# Mutating a minibinder against a Pseudomonas DUF1652 protein

The starting design was a 90-residue minibinder that rested two helices against a DUF1652 domain-containing protein from Pseudomonas arsenicoxydans. All structures and binding effects described here were computed, and experiments might show something different.

Target sequence: MFLSALELRNIVESSFLPRRCQCTLSPDLSMTVKVYADGATDHLDLVVSGINAKQLNGCREINDLIAGLRFDLEHRSAIQTLHPDRKAL

Starting design: QSRLKRKRRYLILFLKRAIKFVKENVSKNTKAAYMIYFTILENARKKAADDEDREFIDKAYNDLKSSKDKSAKAFIKALENILKFLEERQ

Co-folded model of the target and the binder:
């Protein structure tokens, strides 16, 4: 693996600052990213689960993941309306 | 102007949270740490309220990029210097 699990989590979580972000990685390398609403709340603006971390083998793959998550965050209302099978809160 | 003050206030919030994140989570000089530091600086640049703020951030970025000292301490100090600069303009 290109990065340790801790390093990958730190890159993902820092990419959503100033928003609070929680990135968790299961033993089978399935990753879940939770991005919280601005402010002092536990309200989630985005949850994406089932991310295959095994394929995050370089800077390009990680940057593509982050760009996709940022897109999902920006368009979460539109995506939820058009594709209701995506997890959203 | 109130729009500029609001933008600068958001960047100040961003930098305060970024400094806290780095202090708590990124204490070692690794390739992942460098990705985080320069990503933070690029995002700060995007949030700059005016050209003076942007130029200060660009200088900090370039100074760190050319510096032989790429320690976590050096990056945190660069962020703290940017924060201080912005707070003095509010």
């Amino acid at each position: 693996m290109f990065l340790s699990a801790l390093e990958l989590r730190n890159i993902v979580e820092s990419s959503f600052l100033p928003r609070r972000c929680q990135c968790t990685l299961s033993p089978d390398l399935s990753m879940t990213v939770k991005v919280y609403a601005d402010g002092a709340t536990d309200h989630l603006d985005l949850v994406v689960s089932g991310i295959n971390a095994k394929q995050l083998n370089g800077c390009r793959e990680i940057n593509d993941l982050i760009a996709g998550l940022r897109f999902d965050l920006e368009h979460r209302s539109a995506i939820q309306t058009l594709h209701p099978d995506r997890k959203a809160l | 102007q109130s729009r500029l003050k609001r933008k600068r206030r958001y960047l100040i919030l961003f930098l305060k949270r970024a400094i806290k994140f780095v202090k708590e989570n990124v204490s070692k000089n690794t390739k992942a740490a460098y990705m985080i530091y320069f990503t933070i600086l690029e995002n700060a640049r995007k949030k700059a309220a005016d050209d003076e703020d942007r130029e200060f951030i660009d200088k900090a970025y370039n100074d760190l990029k050319s510096s032989k000292d790429k320690s976590a301490k050096a990056f945190i100090k660069a962020l703290e210097n940017i924060l201080k600069f912005l707070e003095e303009r509010q």

On binder helix 1, Tyr10, Phe14 and Arg17 gathered around Pro18 in a target loop, while Phe21 and Asn25 reached the adjoining target helix. On binder helix 2, Ala32, Met35 and Ile36 surrounded target Ile11. Each step mutated the best design so far, called the reference, and was compared with it.

## Phe21Asn + Lys31Met

Binder Phe21 lay against target Asn10, Glu13, Ser14 and Leu17, whereas Lys31, on binder helix 2, had no lasting contact. In this variant, the predicted bond with the target was far weaker than in the reference. No reliable binding pose emerged. Losing the broad aromatic surface was a plausible cause, although the two mutations were not separated.

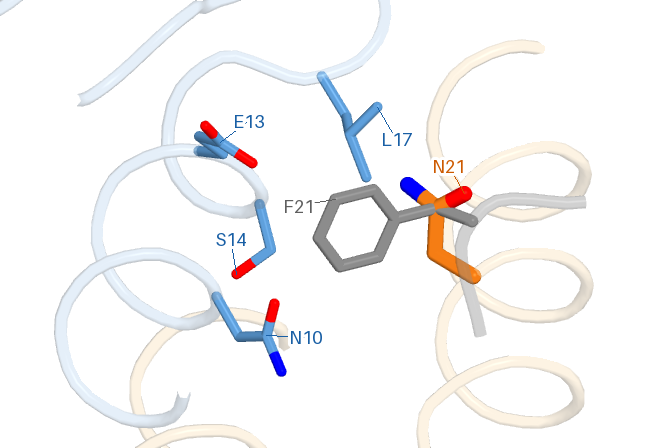
Phe21Asn, with the old side chain in gray, the new one in orange, and target Asn10, Glu13, Ser14 and Leu17 in blue. Throughout, dashed lines are the polar contacts of just the one model drawn; the text goes by what most predictions agree on, which may be fewer bonds.

## Phe14Tyr + Ile36Tyr

Binder Phe14 touched target Leu17 and Pro18, and binder Ile36 touched target Asn10 and Ile11. With both tyrosines, the computed strength of binding shrank sharply. The binder could not be placed with confidence, perhaps because one or both larger side chains crowded the interface.

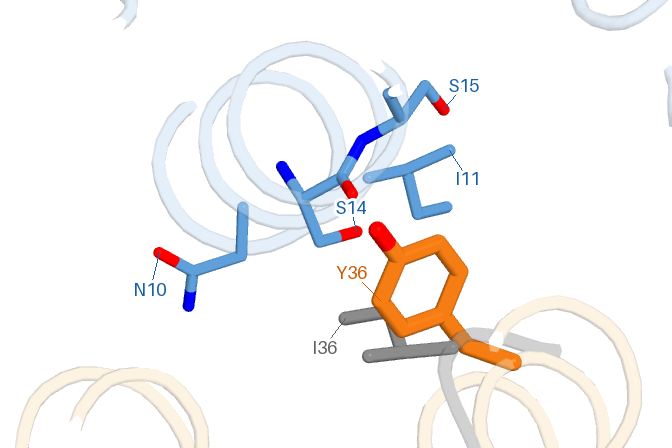
Ile36Tyr, overlaid on the reference pose, with target Asn10, Ile11, Ser14 and Ser15.

## Arg17Met

Binder Arg17 rested on target Pro18 and hydrogen-bonded to its backbone. For the methionine variant, the predicted affinity declined. The pose became uncertain. Methionine lacks arginine's charge and hydrogen-bond donors, but the contacts did not establish whether either difference was responsible.

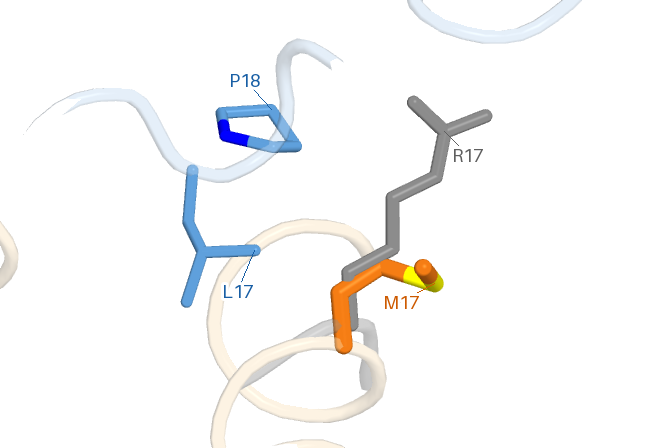
Arg17Met beside target Leu17 and Pro18.

## Asn25Leu + Ala33Lys

Binder Asn25 made a backbone hydrogen bond to target Asn10, while Ala33, on binder helix 2, had no regular partner. The modelled bond with the target was much weaker than in the reference. No dependable pose was found. Leucine retains the same backbone atoms, so the original contact did not readily explain the loss.

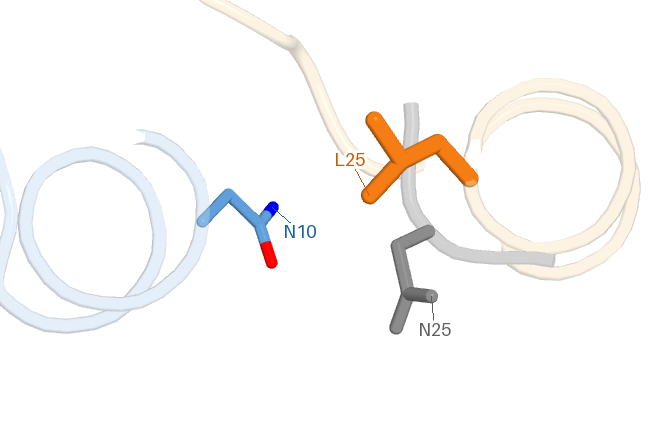
Asn25Leu, overlaid on the reference pose, near target Asn10.

## Phe21Trp + Asn43Tyr

Binder Phe21 spanned target Asn10, Glu13, Ser14 and Leu17, and Asn43, on binder helix 2, grazed target Arg70. For this variant, the expected strength of binding shrank greatly. Its placement was unresolved. Tryptophan may have been too bulky for the phenylalanine site, though the tyrosine could also have interfered.

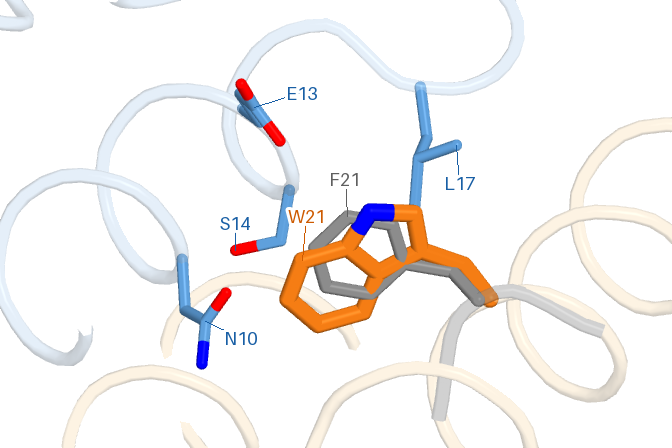
Phe21Trp with target Asn10, Glu13, Ser14 and Leu17.

## Arg17Val

This mutation replaced the binder arginine that both touched and hydrogen-bonded to target Pro18. The predicted affinity held roughly steady, and the starting design remained the reference. Val17 kept the packing against the proline without the hydrogen bond, suggesting that a compact, branched side chain could make that bond dispensable.

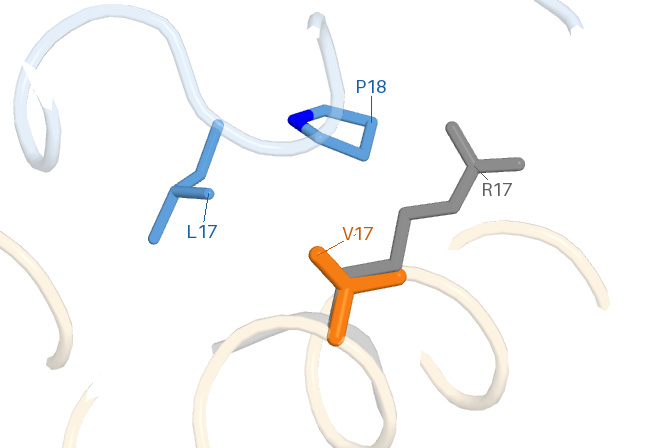
Arg17Val next to target Leu17 and Pro18.

## Met35Gln

Binder Met35 nestled against target Ile11 and Cys59, both in helices. In the glutamine variant, the computed bond with the target was far weaker than in the reference. The model gave no trustworthy pose. Glutamine is similar in length to methionine, so the likely problem was a polar amide facing a hydrophobic patch.

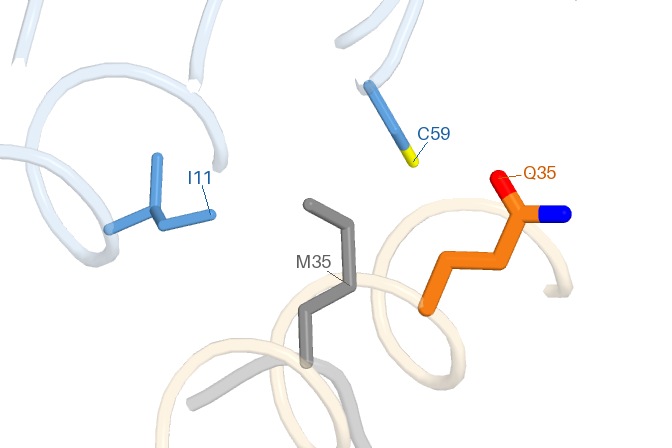
Met35Gln with target Ile11 and Cys59.

## Phe14Tyr

Here binder Phe14, which covered target Leu17 and Pro18, was changed alone. The predicted strength of binding shrank. No clear pose remained, possibly because the added hydroxyl made the side chain too long for its place by the loop. The loss was milder than with Phe14Tyr + Ile36Tyr, implying that Ile36Tyr had done additional harm.

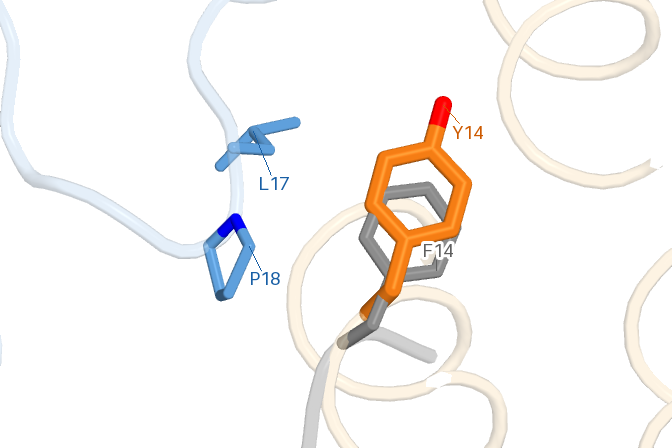
Phe14Tyr beside target Leu17 and Pro18.

## Phe14Val + Phe21Ser

Both binder phenylalanines touched target Leu17, with Phe14 also reaching target Pro18 and Phe21 the neighboring target helix. For this variant, the modelled affinity declined steeply. The binder had no well-defined position. The two small replacements probably left too little surface to pack around the leucine.

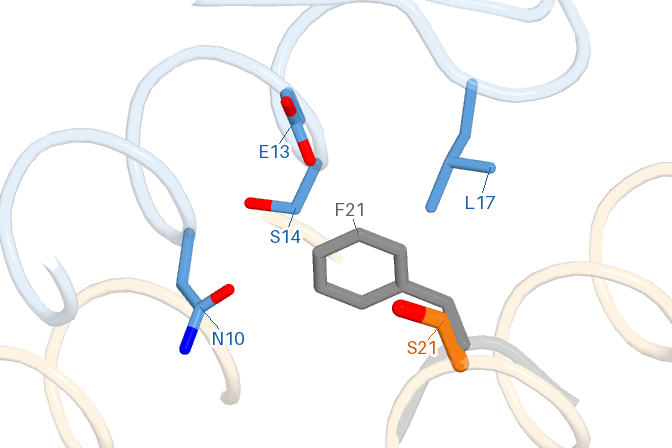
Phe21Ser, overlaid on the reference pose, with target Asn10, Glu13, Ser14 and Leu17.

## Arg17Phe

An aromatic ring replaced binder Arg17, which had lain along target Pro18 and bonded to its backbone. Binding was predicted to be much weaker than in the reference. No convincing pose emerged. Since valine had been tolerated, the ring's rigid bulk was a likelier cause than the missing hydrogen bond.

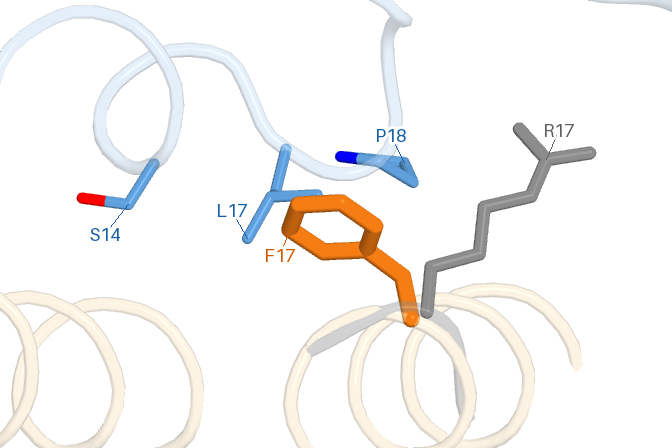
Arg17Phe, overlaid on the reference pose, near target Ser14, Leu17 and Pro18.

## Arg17Phe + Phe21Leu

This step changed binder Arg17, at target Pro18, together with binder Phe21, at target Asn10, Glu13, Ser14 and Leu17. The computed strength of binding shrank markedly. The pose was again uncertain. Arg17Phe had produced a large loss alone, so little could be inferred about the leucine.

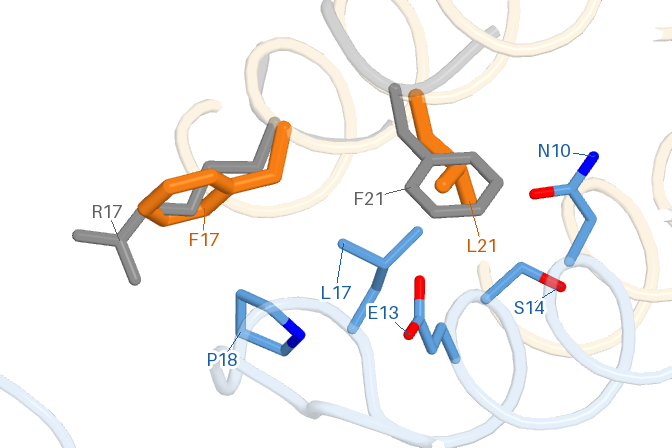
Arg17Phe + Phe21Leu, overlaid on the reference pose, with target Asn10, Glu13, Ser14, Leu17 and Pro18.

## Arg17Pro + Ala32Arg

Binder Arg17 engaged target Pro18, and the small binder Ala32 sat against target Glu7 and Ile11. For this variant, the predicted affinity declined severely. The complex could not be modelled reliably. Proline may have distorted binder helix 1, and arginine may have been too large for the alanine's space.

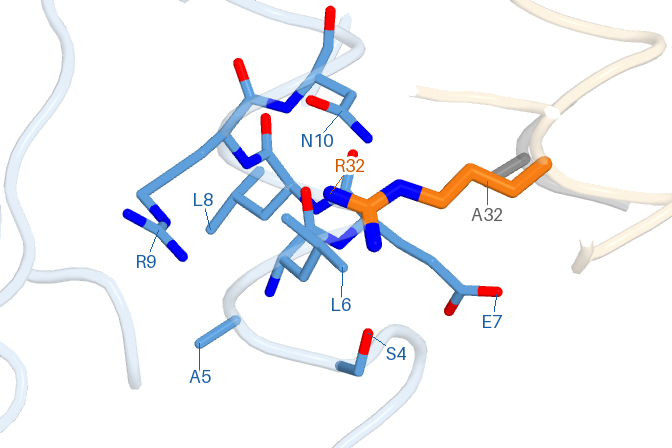
Ala32Arg, overlaid on the reference pose, beside the target stretch from Ser4 to Asn10.

## Tyr34Glu

Tyr34, on binder helix 2, made no persistent contact with the target. In the glutamate variant, the predicted bond with the target was stronger than in the reference, and the mutation was carried forward. Glu34 also lacked a regular partner, but binder Ile40 now met target Leu17, while binder Met35 lost touch with target Cys59. The effect was presumably indirect, perhaps a small shift in how the helix sat.

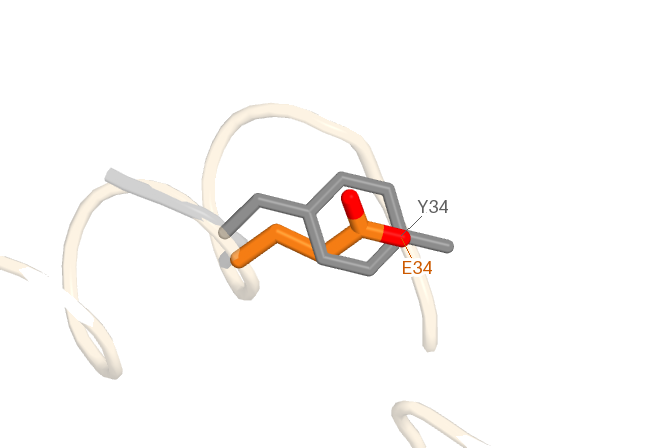
Tyr34Glu, with no target residue near enough to be drawn.

## Gln1Ser + Lys31Phe

Neither Gln1, at the binder's amino terminus, nor Lys31, on its second helix, consistently touched the target. For this variant, the computed strength of binding grew, and both mutations joined Tyr34Glu in the reference. Binder Phe31 leaned on target Glu7, binder Ser1 remained unengaged, and the contact between binder Ile40 and target Leu17 disappeared. Added packing by the ring was the likelier explanation, though neither mutation was tested alone.

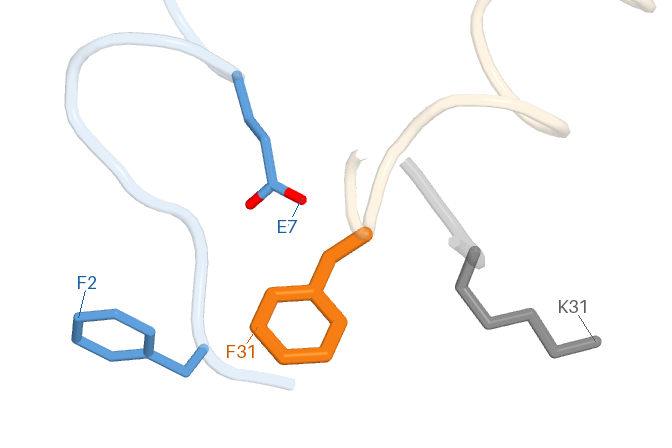
Lys31Phe, with the previous binder overlaid on the new pose, near target Phe2 and Glu7.

## Arg17Tyr + Lys47Tyr

Binder Arg17 still packed and hydrogen-bonded at target Pro18, while Lys47, on binder helix 2, brushed target Leu17 and Pro18. The expected affinity declined sharply. Tyr17 kept the proline contact without the hydrogen bond, and Tyr47 only skimmed target Leu17 and Arg70. As with Arg17Phe, a large ring seemed ill-suited to position 17, although Lys47Tyr may have contributed.

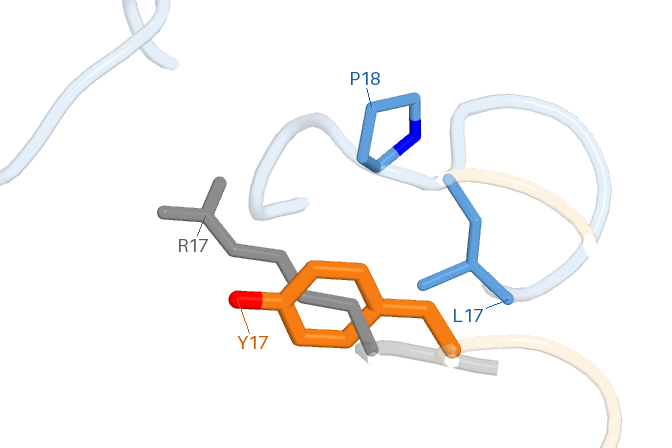
Arg17Tyr beside target Leu17 and Pro18.

## Leu13Phe + Ala32Gln

Leu13, on binder helix 1, touched target Pro18, and binder Ala32 touched target Glu7 and Ile11. In this variant, the modelled bond with the target was far weaker than in the reference. Phe13 stayed on the proline, while Gln32 kept target Glu7 but exchanged Ile11 for Leu3. Binder Ile40 regained target Leu17. Extra bulk at either mutated site may have spoiled a close fit despite the new contacts.

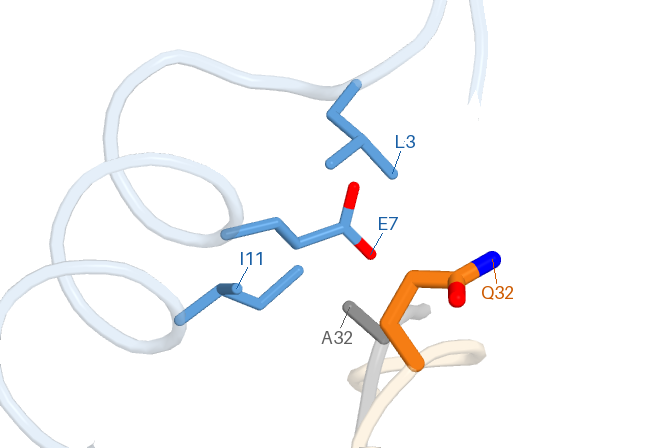
Ala32Gln with target Leu3, Glu7 and Ile11.

## Phe14His + Ser27Thr

Binder Phe14 lay over target Leu17 and Pro18, whereas Ser27, in a binder loop, had no stable contact. The predicted strength of binding grew substantially, and both mutations were kept. His14 preserved the packing and added a hydrogen bond to the backbone of target Leu17. Binder Tyr10, Ile36 and Thr39 also gained contacts with target Asp38, Ser14 and Ser15, respectively.

Loops often expose backbone groups, and histidine's compact ring may have placed a polar atom where the longer tyrosine could not. A contribution from Ser27Thr could not be excluded.

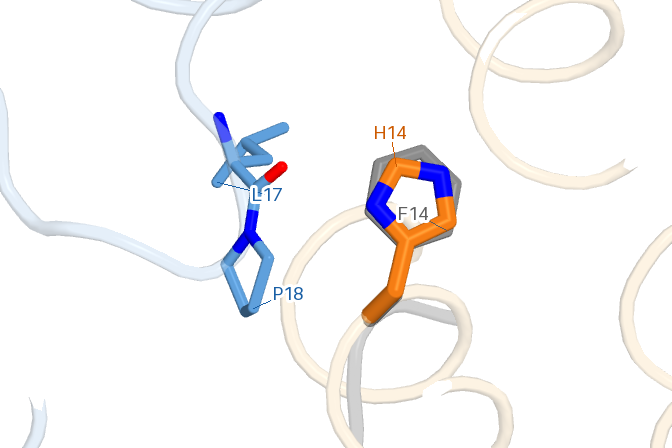
Phe14His next to target Leu17 and Pro18.

## The final design

The best design combined Gln1Ser + Phe14His + Ser27Thr + Lys31Phe + Tyr34Glu. It was predicted to bind far better than the starting design, with a confidently modelled interface.

Final design: SSRLKRKRRYLILHLKRAIKFVKENVTKNTFAAEMIYFTILENARKKAADDEDREFIDKAYNDLKSSKDKSAKAFIKALENILKFLEERQ

In this complex, binder Phe31 lay against target Cys59 instead of Glu7, binder Met35 again reached that cysteine, and binder Ile40 touched target Leu17. Binder Tyr10 hydrogen-bonded to target Asp38, and binder Asn43 to the backbone of target Ser15. Binder Lys46 sat near target Arg70, a possible repulsion that went untested.

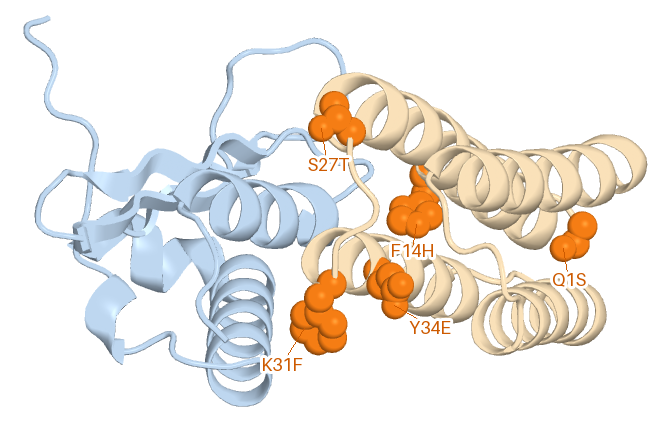
The final complex, with the target in pale blue, the binder in pale orange, and side chains that differ from the start as orange spheres.

## What this target wants from a binder

At the target's Leu17 and Pro18 loop, the predictions favored close packing combined with backbone hydrogen bonds. Binder position 14 did best as histidine, tested only alongside Thr27, and tyrosine did worse than phenylalanine. Position 17 accepted arginine or valine, while methionine and aromatic rings were disfavored.

Along the target helix from Glu7 to Ser15, the predictions favored retaining the binder's nonpolar face: phenylalanine at 21, a small alanine at 32, methionine at 35 and isoleucine at 36. The clearest change to avoid was a polar amide at 35. Replacing Phe21 or enlarging residue 32 or 36 also fared poorly, though always in paired mutations. Beside this face, the predictions favored glutamate at 34 and, with Ser1 present, phenylalanine at 31, two positions that had begun without lasting target contacts.